Student: This site on a helix-turn-helix domain-containing protein from Burkholderiales mixes charged side chains, exposed backbone and hydrophobic patches. How can a nanobody satisfy the polar groups while covering the greasy ones?

The target is: MANGRRGRSKRDLSREPGGFVAMPWLVMDSTAYLNLSHTARSLLLELARQLRPDNNGQLLASRAHLLKRGWRSADVIDRAKRELLNSELIVETVKGHRPNKASWFAVTWRLLDHHPSYDAGVQSTFRRGAYSQIQNAALSPSDGPKSI

The starting nanobody is: QVQLQESGGGLVQAGGSLRLSCAASGNLSHINVMGWYRQAPGKERELVASISEYGRTYYADSVKGRFTISRDNAKNTVYLQMNSLKPEDTAVYYCAASEAPSILAFIEGSGAKTYWGQGTQVTVSS

Modelled complex:
Amino acid sequence: MANGRRGRSKRDLSREPGGFVAMPWLVMDSTAYLNLSHTARSLLLELARQLRPDNNGQLLASRAHLLKRGWRSADVIDRAKRELLNSELIVETVKGHRPNKASWFAVTWRLLDHHPSYDAGVQSTFRRGAYSQIQNAALSPSDGPKSI
Amino acid sequence: QVQLQESGGGLVQAGGSLRLSCAASGNLSHINVMGWYRQAPGKERELVASISEYGRTYYADSVKGRFTISRDNAKNTVYLQMNSLKPEDTAVYYCAASEAPSILAFIEGSGAKTYWGQGTQVTVSS
Repeated sequence: MANGRRGRSKRDLSREPGGFVAMPWLVMDSTAYLNLSHTARSLLLELARQLRPDNNGQLLASRAHLLKRGWRSADVIDRAKRELLNSELIVETVKGHRPNKASWFAVTWRLLDHHPSYDAGVQSTFRRGAYSQIQNAALSPSDGPKSI
Repeated sequence: QVQLQESGGGLVQAGGSLRLSCAASGNLSHINVMGWYRQAPGKERELVASISEYGRTYYADSVKGRFTISRDNAKNTVYLQMNSLKPEDTAVYYCAASEAPSILAFIEGSGAKTYWGQGTQVTVSS
């Protein structure tokens, strides 16, 4: 609950004013999270810091953004980003390309917020919980085009 | 358009091994997940294994520890190494490539554009 609630009548004096980053315990206890390097955990925190009520899917991990946040090495950023993508704690919602198009990301512990510019199929197929270990259910793909 | 070409199927004795390959070509810019399905006579098609663009994998319980999915991004090719084969593994094996943004989205299926190969027969004799 990073966006606060309208109508709070009293300031919570037990903590610093302003917002906070909400990292669910279920995420922090997941195998996906526990297998991350410390650097990838730091990048995940930077992505979560960007979250607002309506922008999951538009998060930035570009070098230009992260330099302002104290990151210095493109190789370090790239390795951390690949760890997060492998874990599926984040997904790419827009695949970028150099030099002029930044990738966009969503965290997978929240629902995807709507945006018209996502890559084809992302809006309709995104699943919250992608980072979790997938139970072996009788999951037949209902969308398979061939039957014999 | 995306084309998938399977190879590597055949006849093998129980306990043996095969390696399936799936070479993908065409416009792959939005393909995020690839995988293998199989269908035995009289049975529904089932997911065997999948792999994301970034290397996350999923295996059906029936093949865990025996099958390994891998990919070579430079060749746009996905492999299924099948070890300790059993007669129950006899099926037509199909490669799939999907625009789903995650393994979970692929497995749960709905709506993602998915491309299919023509299938390759694997027969495991006792």

Tutor: It begins with CDR2 R56 salt-bridged to target E88, CDR3 E108 paired with target R127, and hydrophobic CDR3 residues against target I134. Numbering is sequential along each chain. All structures and effects here are computed, with no binding measured.

Student: Briefly, what is the expected effect of S52T?

Tutor: It is expected to diminish binding sharply. In CDR2, S52 only grazes target E88, yet threonine leaves no reliable pose. There may be little room for its extra methyl.

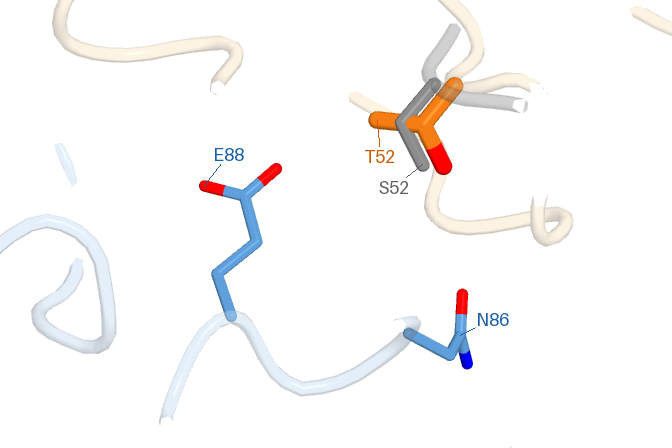
S52T near target N86 and E88, with the old side chain gray, the new one orange and target residues blue. Here and below, any dashes link polar atoms that lie close in one sampled model; the description keeps to bonds found in a majority of the models.

Student: If S102L were the only difference from the start, would binding remain the same?

Tutor: No, predicted binding falls steeply. In CDR3, S102 lightly touches target E88, V91 and A130. The leucine variant cannot be placed confidently, so contacts offer no explanation.

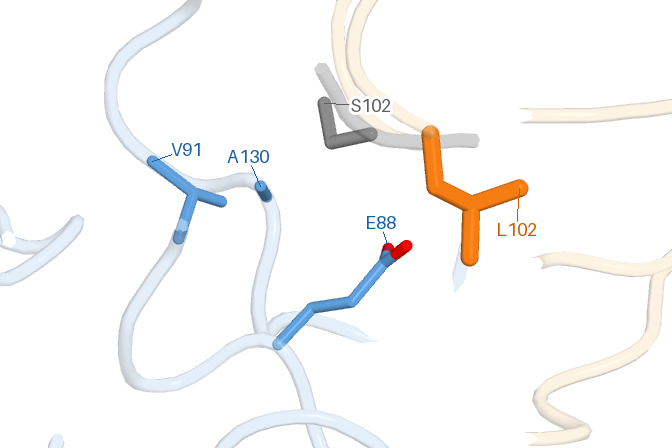
S102L laid onto the earlier pose, with target E88, V91 and A130.

Student: Judge I31N+E99Q: does binding drop?

Tutor: No, it is predicted to climb, making this the current lead. Both positions had only faint contacts. Now N31 in CDR1 hydrogen-bonds to the backbone of target E92, and Q99 in CDR3 to that of A120. Binder H30 also engages E92, while binder S29 and N32 lose their bonds to target K95. Amides suit exposed backbone, though neither mutation can be credited alone.

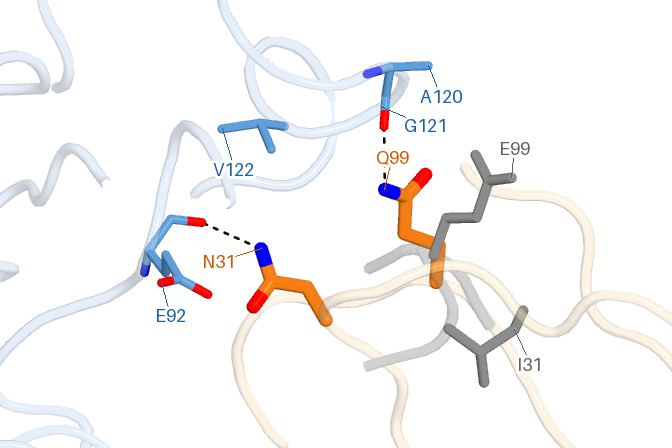
I31N+E99Q with target E92, A120, G121 and V122.

Student: Does S52K+Y54V+I107F+G109S improve complementarity?

Tutor: No, modelled binding worsens greatly, and no dependable pose emerges. In the current lead, Y54 rests against target L85 and N86 and hydrogen-bonds to E92, while I107 covers I134 and L139. Valine cannot supply tyrosine's hydroxyl, but any of these mutations could be responsible.

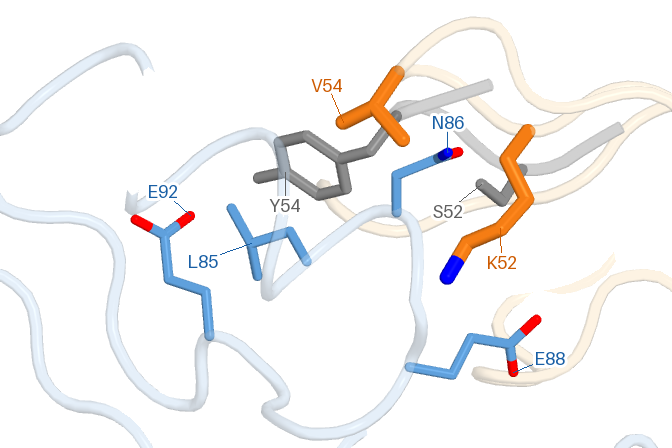
S52K+Y54V with target L85, N86, E88 and E92.

Student: What is the expected effect of S102F?

Tutor: Much weaker predicted binding. Serine skims target E88 and A130, and with phenylalanine the pose becomes uncertain. The loop, in this background, may not accommodate the ring.

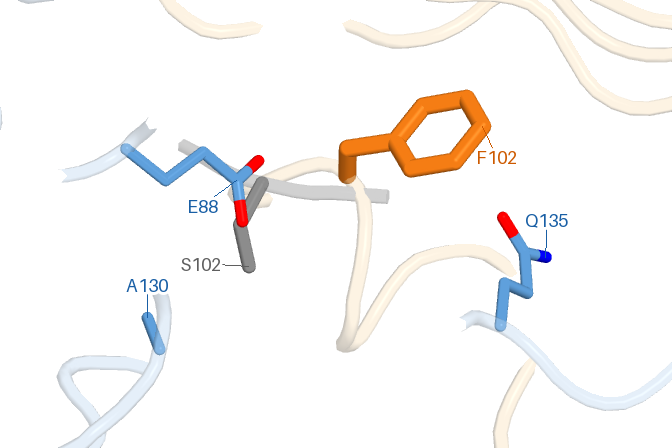
S102F with target E88, A130 and Q135.

Student: With L104G as the only difference, would binding stay the same?

Tutor: No, it is predicted to decrease. In CDR3, L104 lies against target A130, whereas glycine only brushes R127 and I134. That packing seems useful in the current lead.

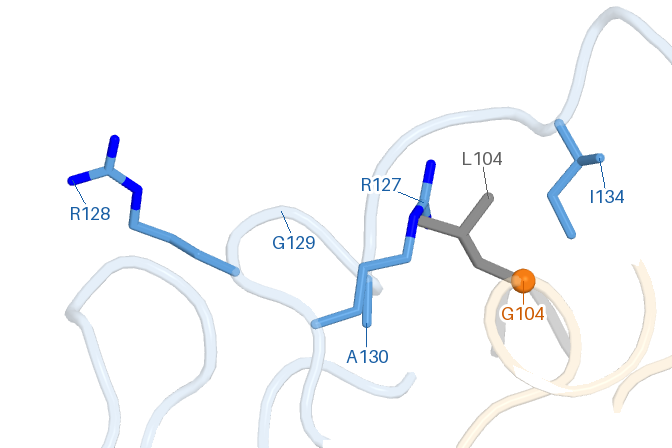
L104G with target R127, A130 and I134.

Student: Judge E108L: does binding drop?

Tutor: No, it holds about steady in the prediction, and the current lead stays. The salt bridge to target R127 gives way to leucine packing against that arginine, and binder S110 gains contact with target T125. These contacts may offset the lost charge pair.

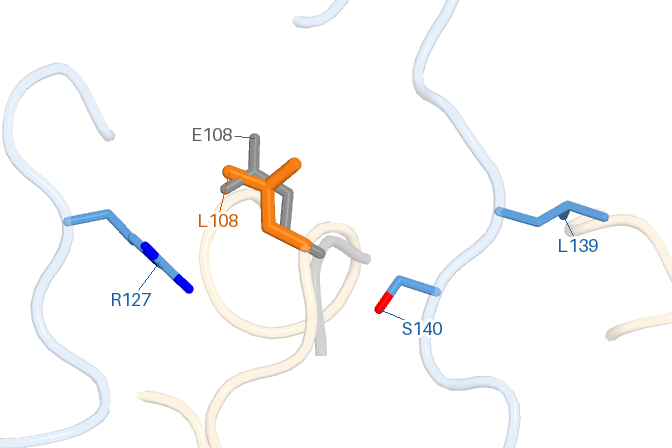
E108L with target R127, L139 and S140.

Student: Does S102N improve the fit?

Tutor: No, predicted binding is far worse. Asparagine sits more closely against target E88 and A130, but binder R56 loses its backbone bonds to A130 and S132 and its packing with Y131, gaining a bond to S87. Disturbing R56 plausibly outweighs the added contact.

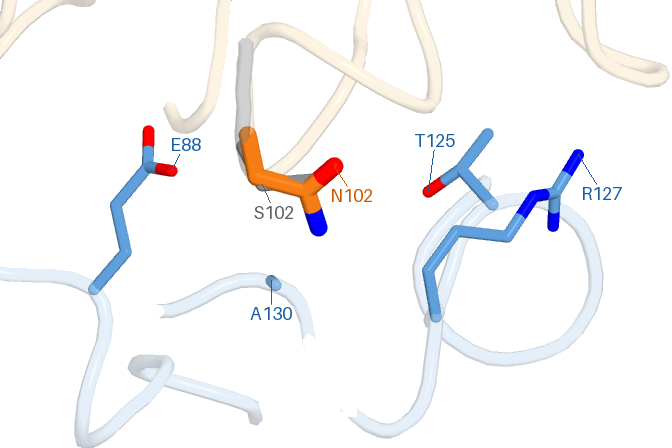
S102N with target E88, T125, R127 and A130.

Student: In short, what should R56K+A105Q do?

Tutor: It is expected to weaken binding severely, with no trustworthy pose. R56 pairs with target E88 and hydrogen-bonds to the backbone of A130, Y131 and S132. Lysine keeps the charge but lacks arginine's broad array of donors. That is a likely cause, although A105, near target T125 and R127, changes too.

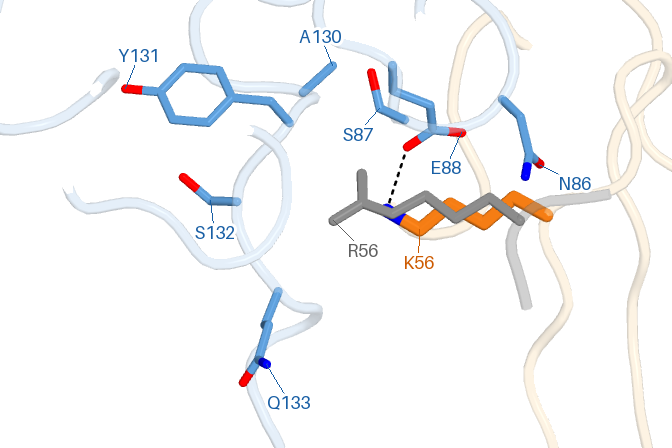
R56K with target E88, A130, Y131 and S132.

Student: Would N31S+I103L leave binding unchanged?

Tutor: No, computed binding decreases. L103 keeps isoleucine's backbone bond to target E88 and its contact with I134. The shorter S31 loses the bond to the backbone of target E92, and binder H30 lets go of E92 too. This points toward position 31 without isolating it.

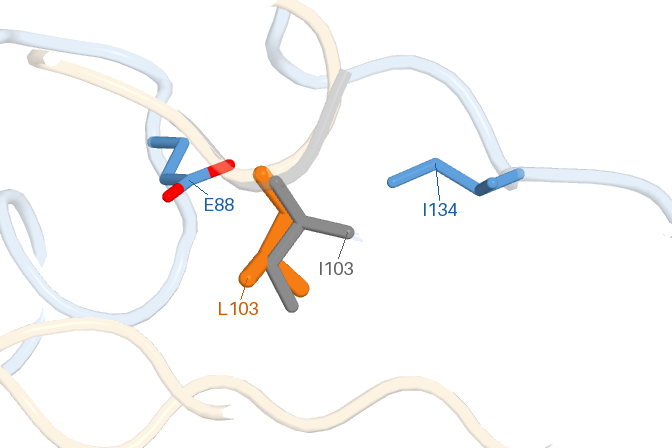
I103L with target E88 and I134.

Student: Judge A100T: does binding drop?

Tutor: No, predicted binding rises, and this becomes the current lead. In CDR3, alanine hardly reaches target T125, while threonine both nestles against it and hydrogen-bonds to it. Binder S102 gains a bond to target E88 and L104 meets R127, although H30 loses its hold on E92 and Q99 its bond to A120.

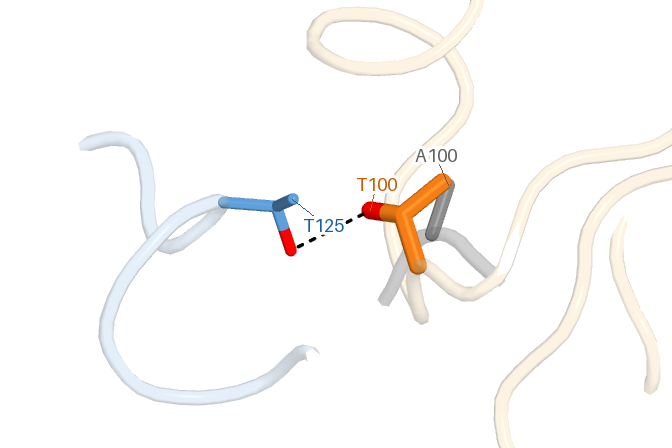
A100T with target T125.

Student: Does S102F improve complementarity in this background?

Tutor: No, predicted binding is about unchanged, so it is not kept. The ring now settles among target E88, V91, T108, T125, F126 and A130. Serine's bond to E88 goes, as do contacts from binder A105 and S110 to target R127, perhaps cancelling the gain. The same mutation fared far worse before A100T, so its neighbors evidently matter.

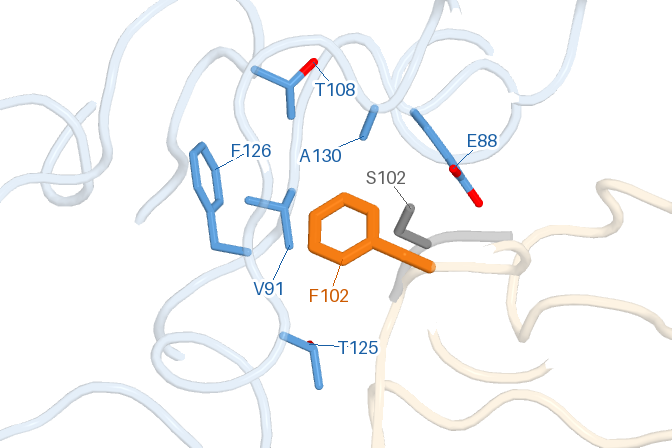
S102F with target E88, V91, T108, T125, F126 and A130.

Student: What is the expected effect of E53P+G55L+I107L+S110D?

Tutor: It is expected to diminish binding. Position 53 has no stable contact either way, L55 keeps the backbone bond to target N86, and L107 still covers I134 and L139. D110 retains only the backbone bond to target R127, and binder N31 loses its bond to E92. These losses may contribute, but no single mutation can be blamed.

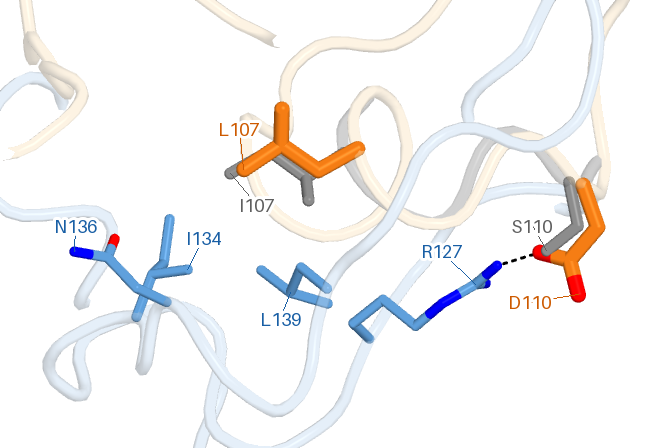
I107L+S110D with target R127, I134, N136 and L139.

Student: With E53R+T57I+S102F+L104G, would binding remain the same?

Tutor: No, it is predicted to increase, giving a new current lead. F102 trades serine's bond to target E88 for packing with V91, T108, T125, F126 and A130, while G104 gives up leucine's contact with R127. Positions 53 and 57 make no lasting target contact before or after. Neither S102F nor L104G helped alone. Glycine might let the loop seat the ring, but the CDR2 mutations could also contribute.

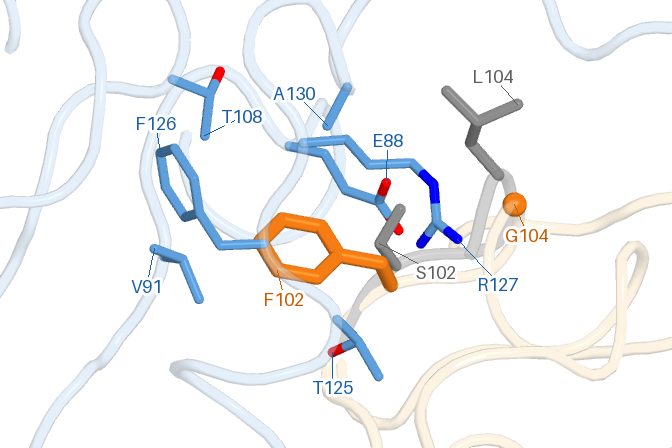
S102F+L104G with target V91, T108, T125, F126, R127 and A130.

Student: Judge R56G: does binding drop?

Tutor: Yes, the prediction has it dropping. The salt bridge to target E88 and the backbone bonds to A130, Y131 and S132 vanish, leaving glycine just skimming N86. The pose shifts, and binder Y54 and G55 lose contacts with N86. Arginine appears to anchor CDR2.

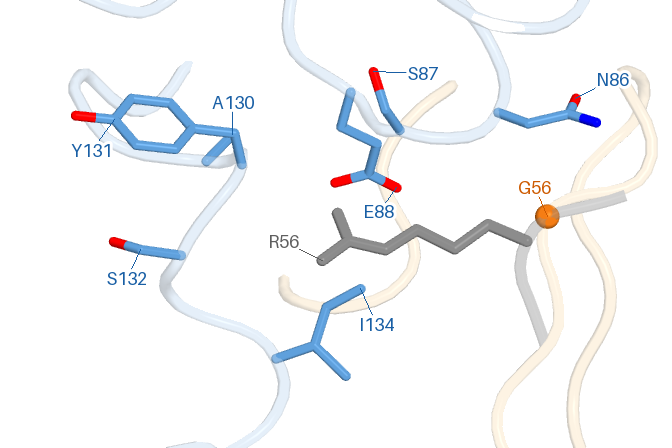
R56G with target N86, E88, A130, Y131 and S132.

Student: Does F102T+I107V improve complementarity?

Tutor: No, modelled binding worsens greatly. T102 touches target E88 and abandons the ring's pocket, while position 107 moves from near I134 to T125. The pose shifts, breaking binder E108's salt bridge to R127 and Y58's contacts with A137. Emptying the pocket is a plausible cause, though valine's share is unknown.

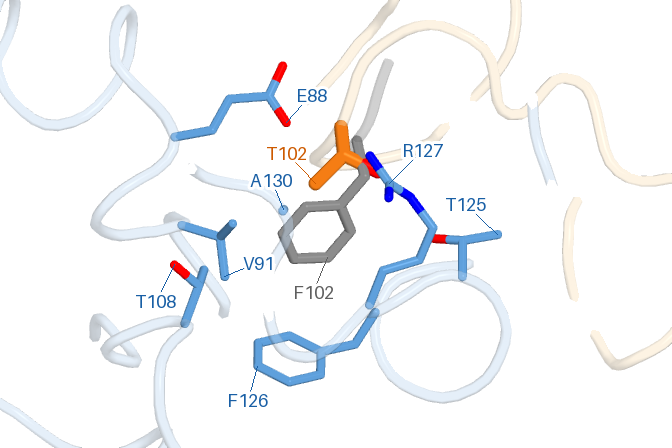
F102T with target E88, V91, T125, F126 and A130.

Student: What is the expected effect of T100V?

Tutor: Weaker predicted binding. Valine has nearly threonine's shape and still lies against target T125, but cannot hydrogen-bond to it. Binder Y58 also loses target A137, while H30 gains a bond to E92. Since alanine also fared worse than threonine, the hydroxyl probably matters.

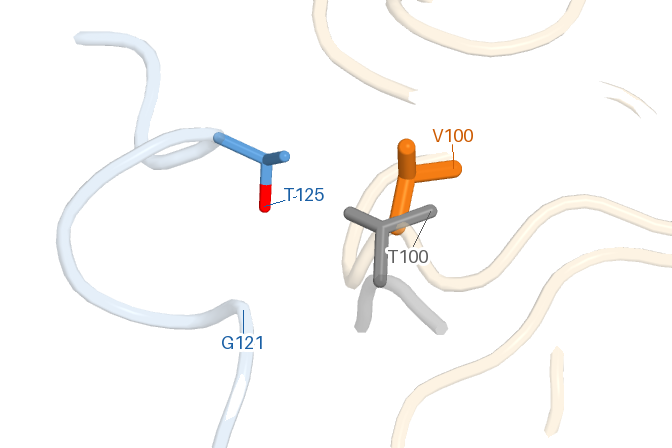
T100V with target G121 and T125.

Student: Which design is best overall?

Tutor: The one carrying I31N+E53R+T57I+E99Q+A100T+S102F+L104G. It is predicted to bind far better than the start, with a confidently modelled interface.

Its sequence is: QVQLQESGGGLVQAGGSLRLSCAASGNLSHNNVMGWYRQAPGKERELVASISRYGRIYYADSVKGRFTISRDNAKNTVYLQMNSLKPEDTAVYYCAASQTPFIGAFIEGSGAKTYWGQGTQVTVSS

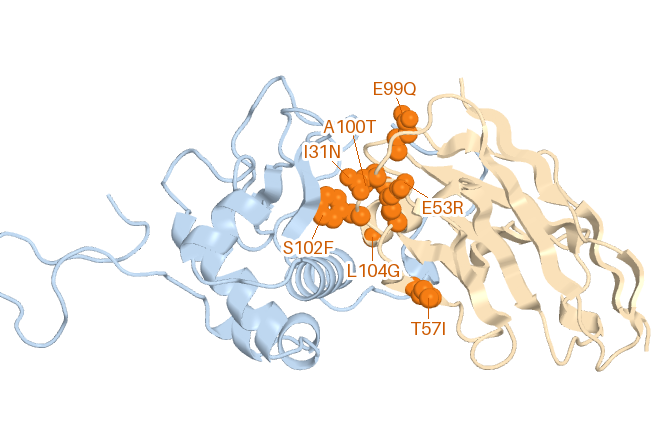
The final complex, with the target pale blue, the binder pale orange and side chains that differ from the start as orange spheres.

Student: What does this target want from a binder?

Tutor: The predictions favor arginine at binder position 56, joining target E88 to the backbone of A130 through S132, and threonine at 100, hydrogen-bonded to target T125. They favor phenylalanine at 102 against target V91 and F126, but only in a suitable background, here including T100 and G104. Binder N31 and Y54 supply polar partners for target E92, though neither is tested alone. Position 108 accepts either glutamate or leucine against target R127.

The predictions argue against enlarging binder S52, replacing R56, removing the hydroxyl at 100, or changing 102 or 104 without regard to the surrounding loop.